Side-chain recognition in a minibinder for mycothiol acetyltransferase

A tryptophan, set in a strand with a leucine and a proline nearby, marks this site on mycothiol acetyltransferase from Pseudomonadota. The starting design was a helical minibinder of 63 residues. All structures and binding outcomes here were computed, and none was measured.

Target sequence: MTLHVLPVDYQNPTHRQALVMLLDAYAQDPMGGGEPLAQDVKARLCDDLAARTDAASFIAWLDKAPVGLVNCIEGYSTFKARPLMNIHDIAVLPGHRGTGVGQALLAAAEQHAKSRGCCKLTLEVLTGNSRALKSYLGFGFEPYALDPAAGQASFMQKWL

Starting binder sequence: QYDIDKPLTLEERKRYVTRMARLYPANKKVIKAIKDWLKENKDKEITYEDFYEKFMELYEKYK

Each trial made substitutions in the current lead, the best design up to that point, and was judged against it.

Trial 1. D3L+Y24L+Y52W altered two loop positions and one in helix 3. D3 had grazed target T14, Y24 had rested on target S115, and Y52 had covered target L6 and P7. Predicted binding was greatly reduced. The variant could not be placed reliably, and no single substitution could be blamed.

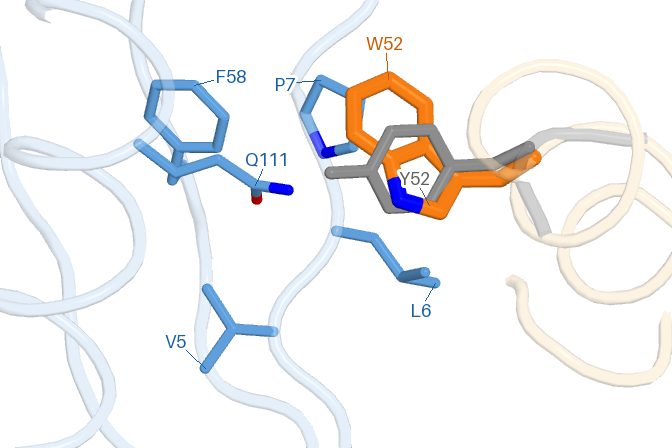
Y52W overlaid on the earlier pose near target L6, P7 and F58, with the old side chain gray, the new one orange and target residues blue. In every panel, a dashed line is a polar contact in that particular model; the text goes by what most predictions agree on, which may be fewer bonds.

Trial 2. D3K reversed the charge of the loop residue that brushed target T14. The variant was a much poorer predicted binder, with no dependable binding arrangement. So faint an original contact did not explain the loss, though a positive charge may have been unwelcome near target K64.

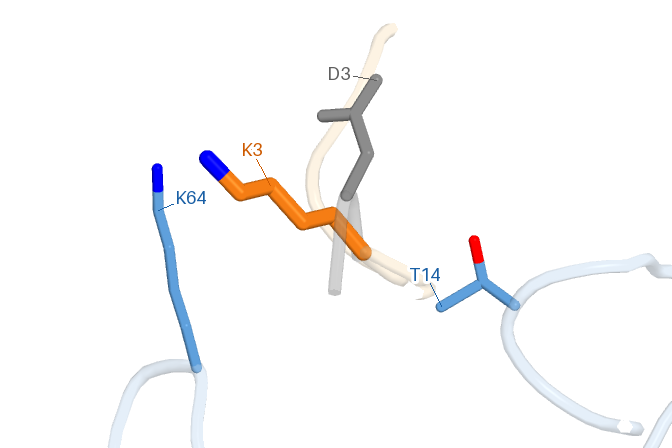
D3K overlaid on the earlier pose, with target T14 and K64.

Trial 3. Y2S+Y16N+L23Y replaced three well-connected residues. Y2 had lain against target T14, Q17, A18, W61 and P66, Y16 had hydrogen-bonded to target D9 and N12, and L23 had met target P7, A56 and H112. Predicted binding was reduced, and the placement became uncertain. Losing two rings or crowding position 23 could each have contributed.

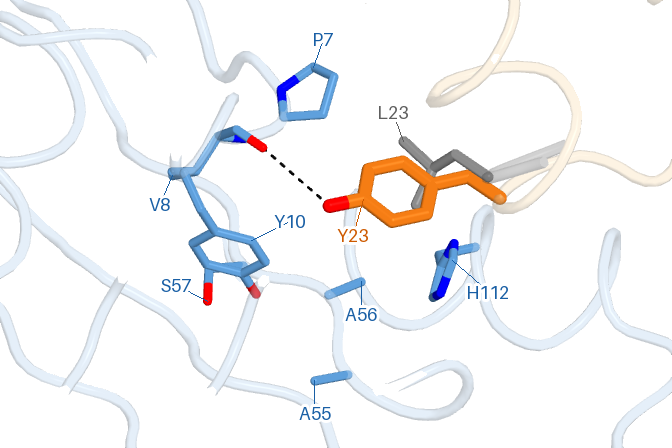
L23Y with target P7, A56 and H112.

Trial 4. Y48F removed the hydroxyl from a helix 3 tyrosine that contacted target L6, P7 and H15 and hydrogen-bonded to the P7 backbone. The result was a far poorer predicted binder, for which no trustworthy complex emerged. The starting design may have depended on that hydrogen bond to hold its position.

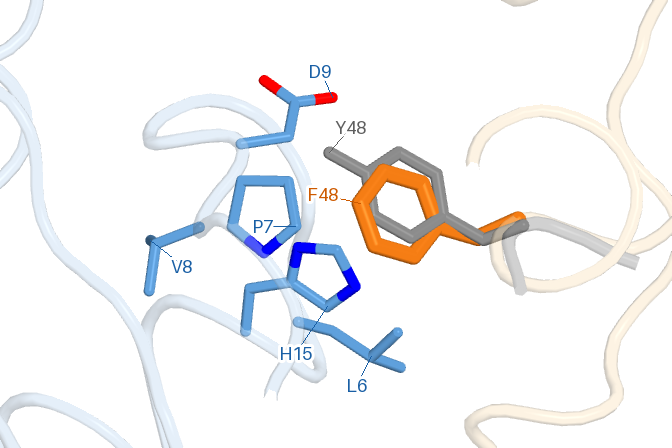
Y48F with target L6, P7 and H15.

Trial 5. Y2T+D5W+Y16K changed the ring beside target W61, the salt-bridge partner of target K64, and the tyrosine bonded to target D9 and N12. Predicted binding fell sharply, leaving the binder's position unresolved. Aromatic surface and an ion pair were removed together, so their separate worth remained unknown.

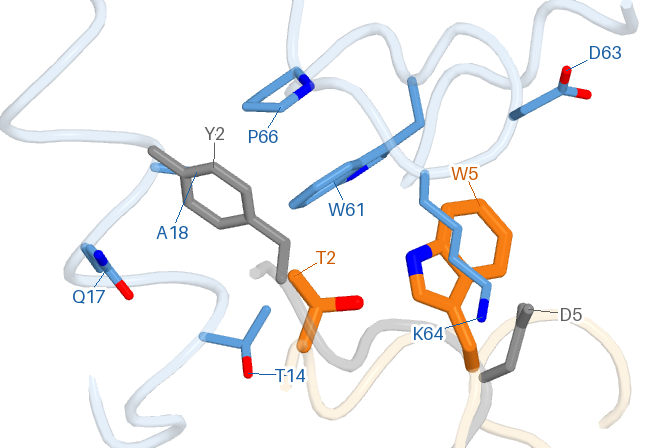
Y2T+D5W overlaid on the earlier pose, with target T14, W61, K64 and P66.

Trial 6. D3N exchanged the aspartate at the edge of target T14 for a neutral amide of similar size. Predicted binding was again greatly reduced, and the model settled on no convincing arrangement. The contacts offered little explanation, but with shape nearly preserved, the negative charge seemed to matter.

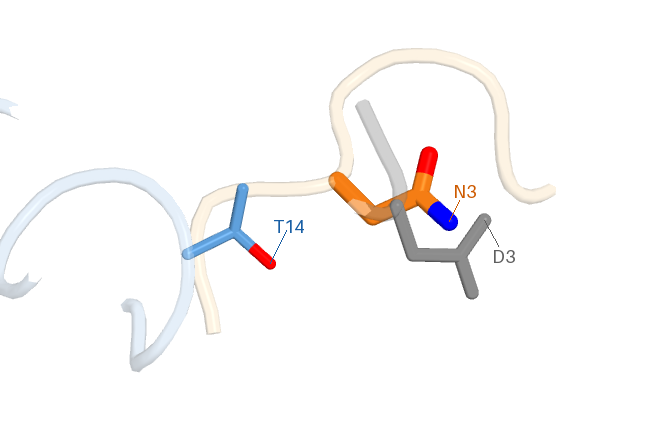
D3N overlaid on the earlier pose, with target T14.

Trial 7. R19Y+E49M+Y52Q spanned helices 1 and 3. R19 had formed a salt bridge with target D9, E49 had hydrogen-bonded to target H4 and touched target L6, and Y52 had covered target L6 and P7. This was a better predicted binder and became the current lead. Y19 hydrogen-bonded to the backbone of target V8, M49 and Q52 kept their predecessors' packing partners, and Y24 gained contact with target H112. Trading two charges for less polar side chains may have eased burial against the strand, but the credit belonged to the set.

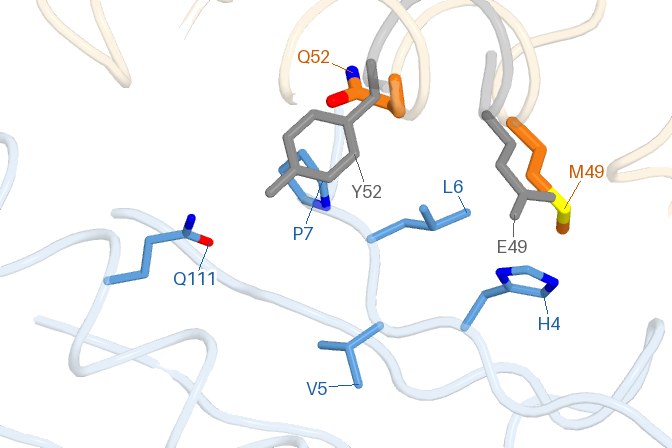
Y52Q+E49M with target H4, L6 and P7.

Trial 8. I4D+D5E+Y48E placed acids at three positions. I4 had nestled against target W61 and K64, D5 had paired with that lysine, and Y48 had faced target L6, P7 and H15. The variant was a much poorer predicted binder and lacked a credible placement. Burying carboxylates against nonpolar surface was a plausible cost, though the substitutions were not separated.

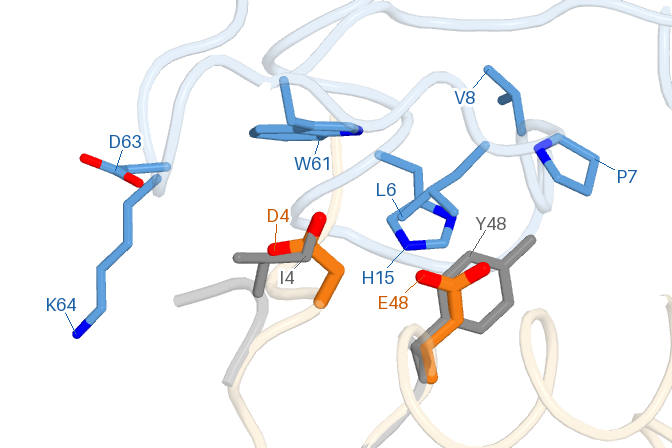
I4D+Y48E overlaid on the earlier pose, with target L6, P7, W61 and K64.

Trial 9. Y19M replaced the helix 1 tyrosine that hydrogen-bonded to the backbone of target V8. Predicted binding was improved, and M19 was carried forward. The methionine lay against target D9. Elsewhere R15 reached target Q11, R22 bonded to the backbone of target A55, and the L23 backbone bonded to target S115, while M49 left target L6. A slimmer, flexible side chain probably let the helix settle more comfortably.

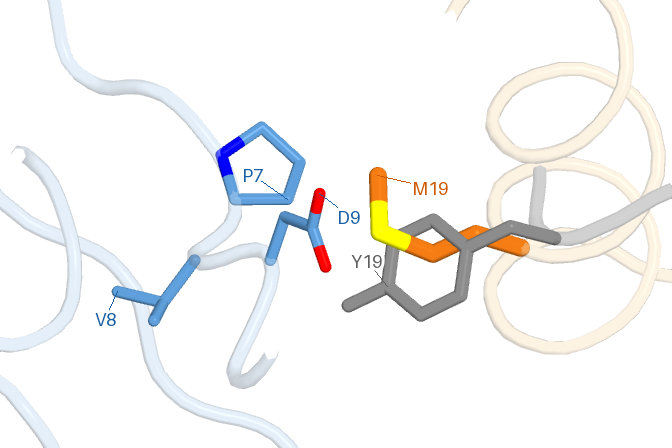
Y19M with target P7, V8 and D9.

Trial 10. Y48K put a lysine in place of the ring that met target L6, P7 and H15. Predicted binding dropped steeply, and no reliable complex was obtained. A charged, flexible chain was presumably a poor substitute for a flat face on this largely nonpolar patch.

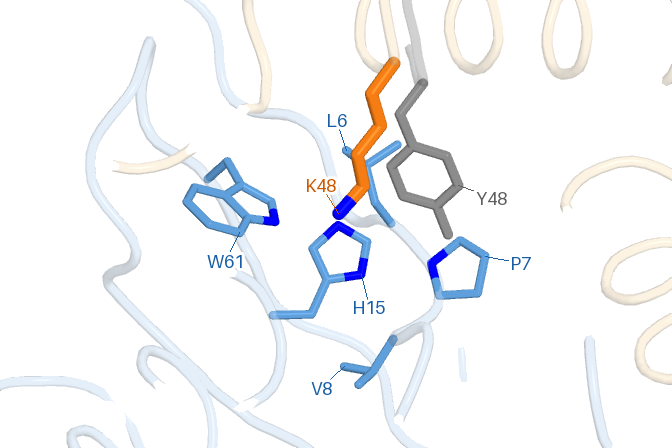
Y48K with target L6, P7 and H15.

Trial 11. L23R changed a helix 1 leucine that sat against target P7 and H112, its backbone bonded to target H112 and S115. The outcome was a far poorer predicted binder whose position was uncertain. Arginine was likely too long and polar for a space that suited leucine.

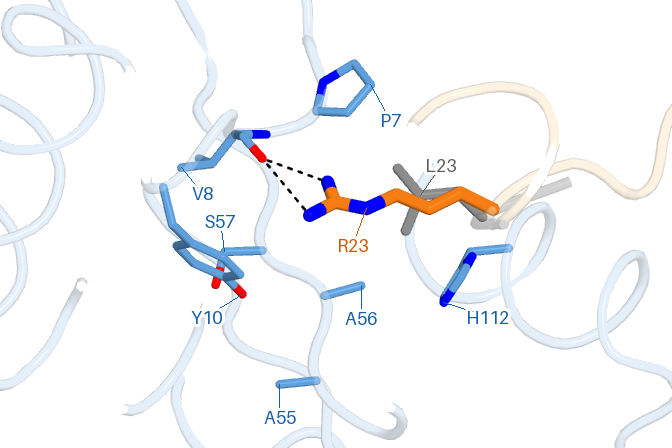
L23R with target P7, A56 and H112.

Trial 12. I4K+Y16R+Y48I replaced the residues that met target W61 and K64, target D9 and N12, and target L6, P7 and H15, respectively. Predicted binding was greatly reduced. K4 only skimmed target D63, R16 only skimmed target P7 and H15, and I48 retained just target L6. Y2 found new contacts with target H15 and K64, but the D5 salt bridge was among those lost. Thinner packing at all three positions probably outweighed the gains.

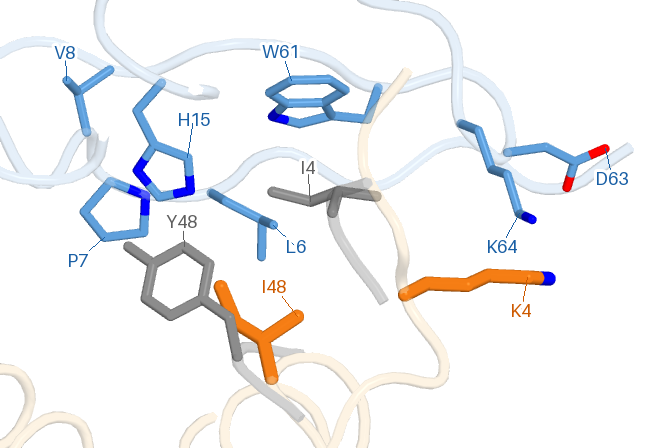
Y48I+I4K with target L6, P7, W61 and D63.

Trial 13. D3E lengthened the loop acid that lightly touched target T14 and K64. Predicted binding was essentially unchanged, so the current lead kept D3. E3 still grazed target T14. Its tolerance fitted the idea that charge counted for more than exact shape here.

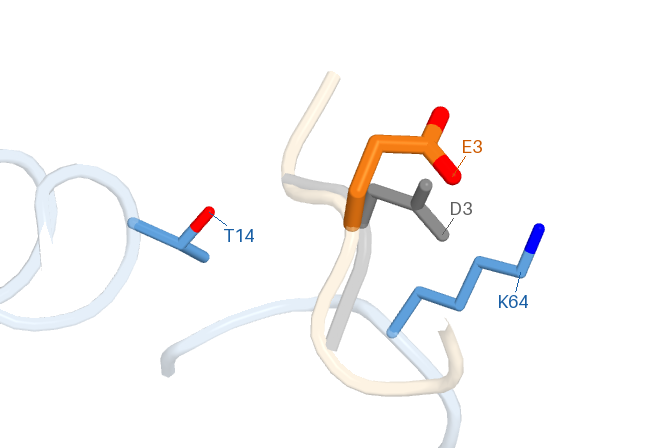
D3E with target T14 and K64.

Trial 14. D3S put a small neutral residue at the same position by target T14 and K64. It gave a poorer predicted binder. S3 still brushed target T14, but I4 left target K64, Y16 lost its bond to target D9, and L23 its bond to target S115. New contacts from R15, M19 and A26 did not compensate. The acid may have steadied the loop or attracted target K64 from a distance.

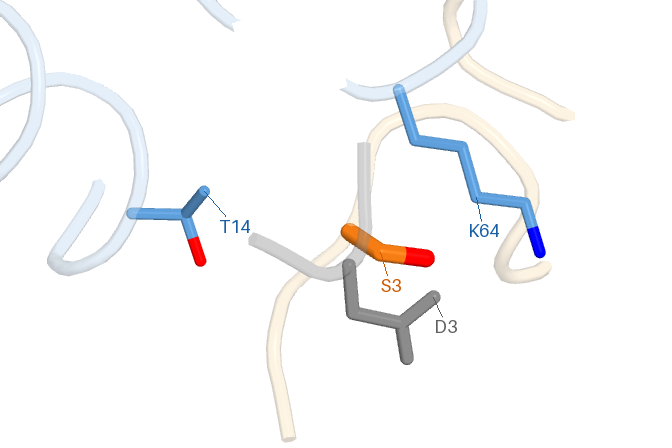
D3S with target T14 and K64.

Trial 15. R15E reversed the charge of a helix 1 residue that formed a salt bridge with target D9 and touched target Q11. Predicted binding was much reduced, with no secure placement. The substitution most likely turned attraction to target D9 into repulsion.

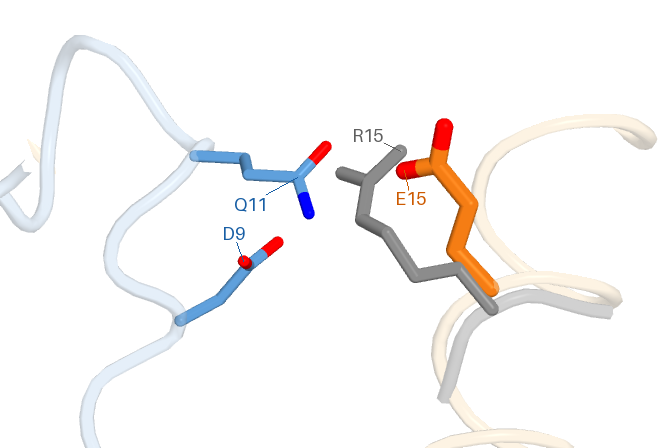
R15E overlaid on the earlier pose, with target D9 and Q11.

Trial 16. Y48F was tried in the current lead, where Y48 still met target L6, P7 and H15 and bonded to the P7 backbone. Predicted binding stayed about the same, and Y48 was retained. F48 kept the packing without the hydrogen bond. In contrast to trial 4, the ring sufficed, perhaps because the substitutions adopted since then had made the interface less dependent on the hydroxyl.

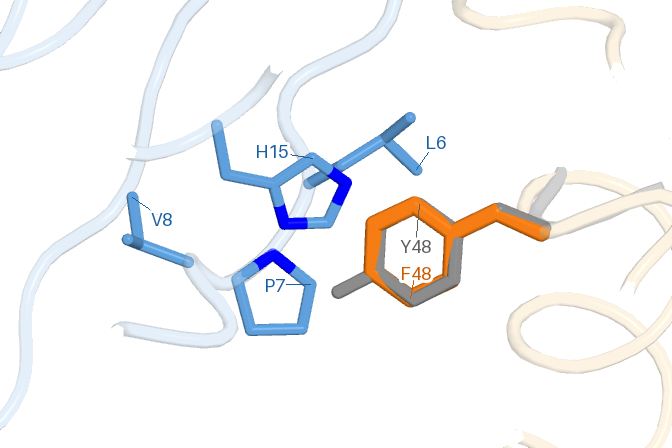
Y48F with target L6, P7 and H15.

Trial 17. Y24F removed the hydroxyl from a loop tyrosine lying against target Q111, H112 and S115. The variant was a better predicted binder and became the current lead. F24 kept those partners, added target F58, and bonded through its backbone to target S115. I4 gained target L6 and T14, although Y16 lost its bonds to target D9 and N12, and L23 its bond to target S115. The less polar ring probably sat more readily beside target F58.

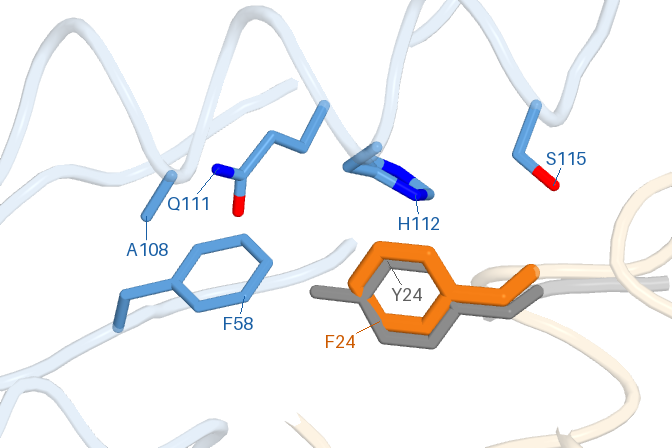
Y24F with target F58, Q111, H112 and S115.

Trial 18. I4K, now alone, replaced the loop isoleucine tucked among target L6, T14, W61 and K64. Predicted binding was greatly reduced, and the complex could not be modelled with assurance. Lysine presumably fitted the nonpolar surface badly and brought a like charge close to target K64.

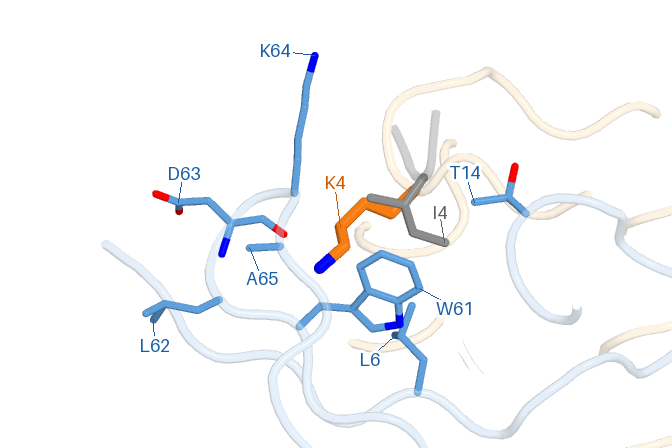
I4K overlaid on the earlier pose, with target L6, T14, W61 and K64.

The best design overall came from trial 17 and carried R19M+Y24F+E49M+Y52Q. It was a far better predicted binder than the start, with a confidently modelled interface.

Final binder sequence: QYDIDKPLTLEERKRYVTMMARLFPANKKVIKAIKDWLKENKDKEITYMDFQEKFMELYEKYK

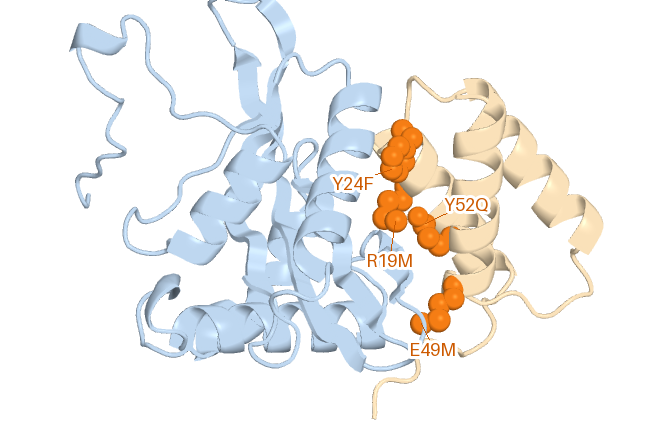
The final complex, with the target pale blue, the binder pale orange and side chains differing from the start as orange spheres.

The predictions favored nonpolar side chains over the target's strands: binder I4 against target L6 and W61, M19 against target P7 and V8, L23 between target P7 and H112, and F24 beside target F58. Position 48, near target H15, was best served by an aromatic ring, with tyrosine the safer choice across backgrounds. Binder Y2, Y16, M49 and Q52 also lined the interface, but none was tested alone.

Among charged residues, the predictions favored R15 opposite target D9 and an acid at binder position 3, while D5 paired with target K64 in the final model. The substitutions to avoid were positive charges at binder positions 4, 23 and 48, an acid at 15, and loss of the acid at 3.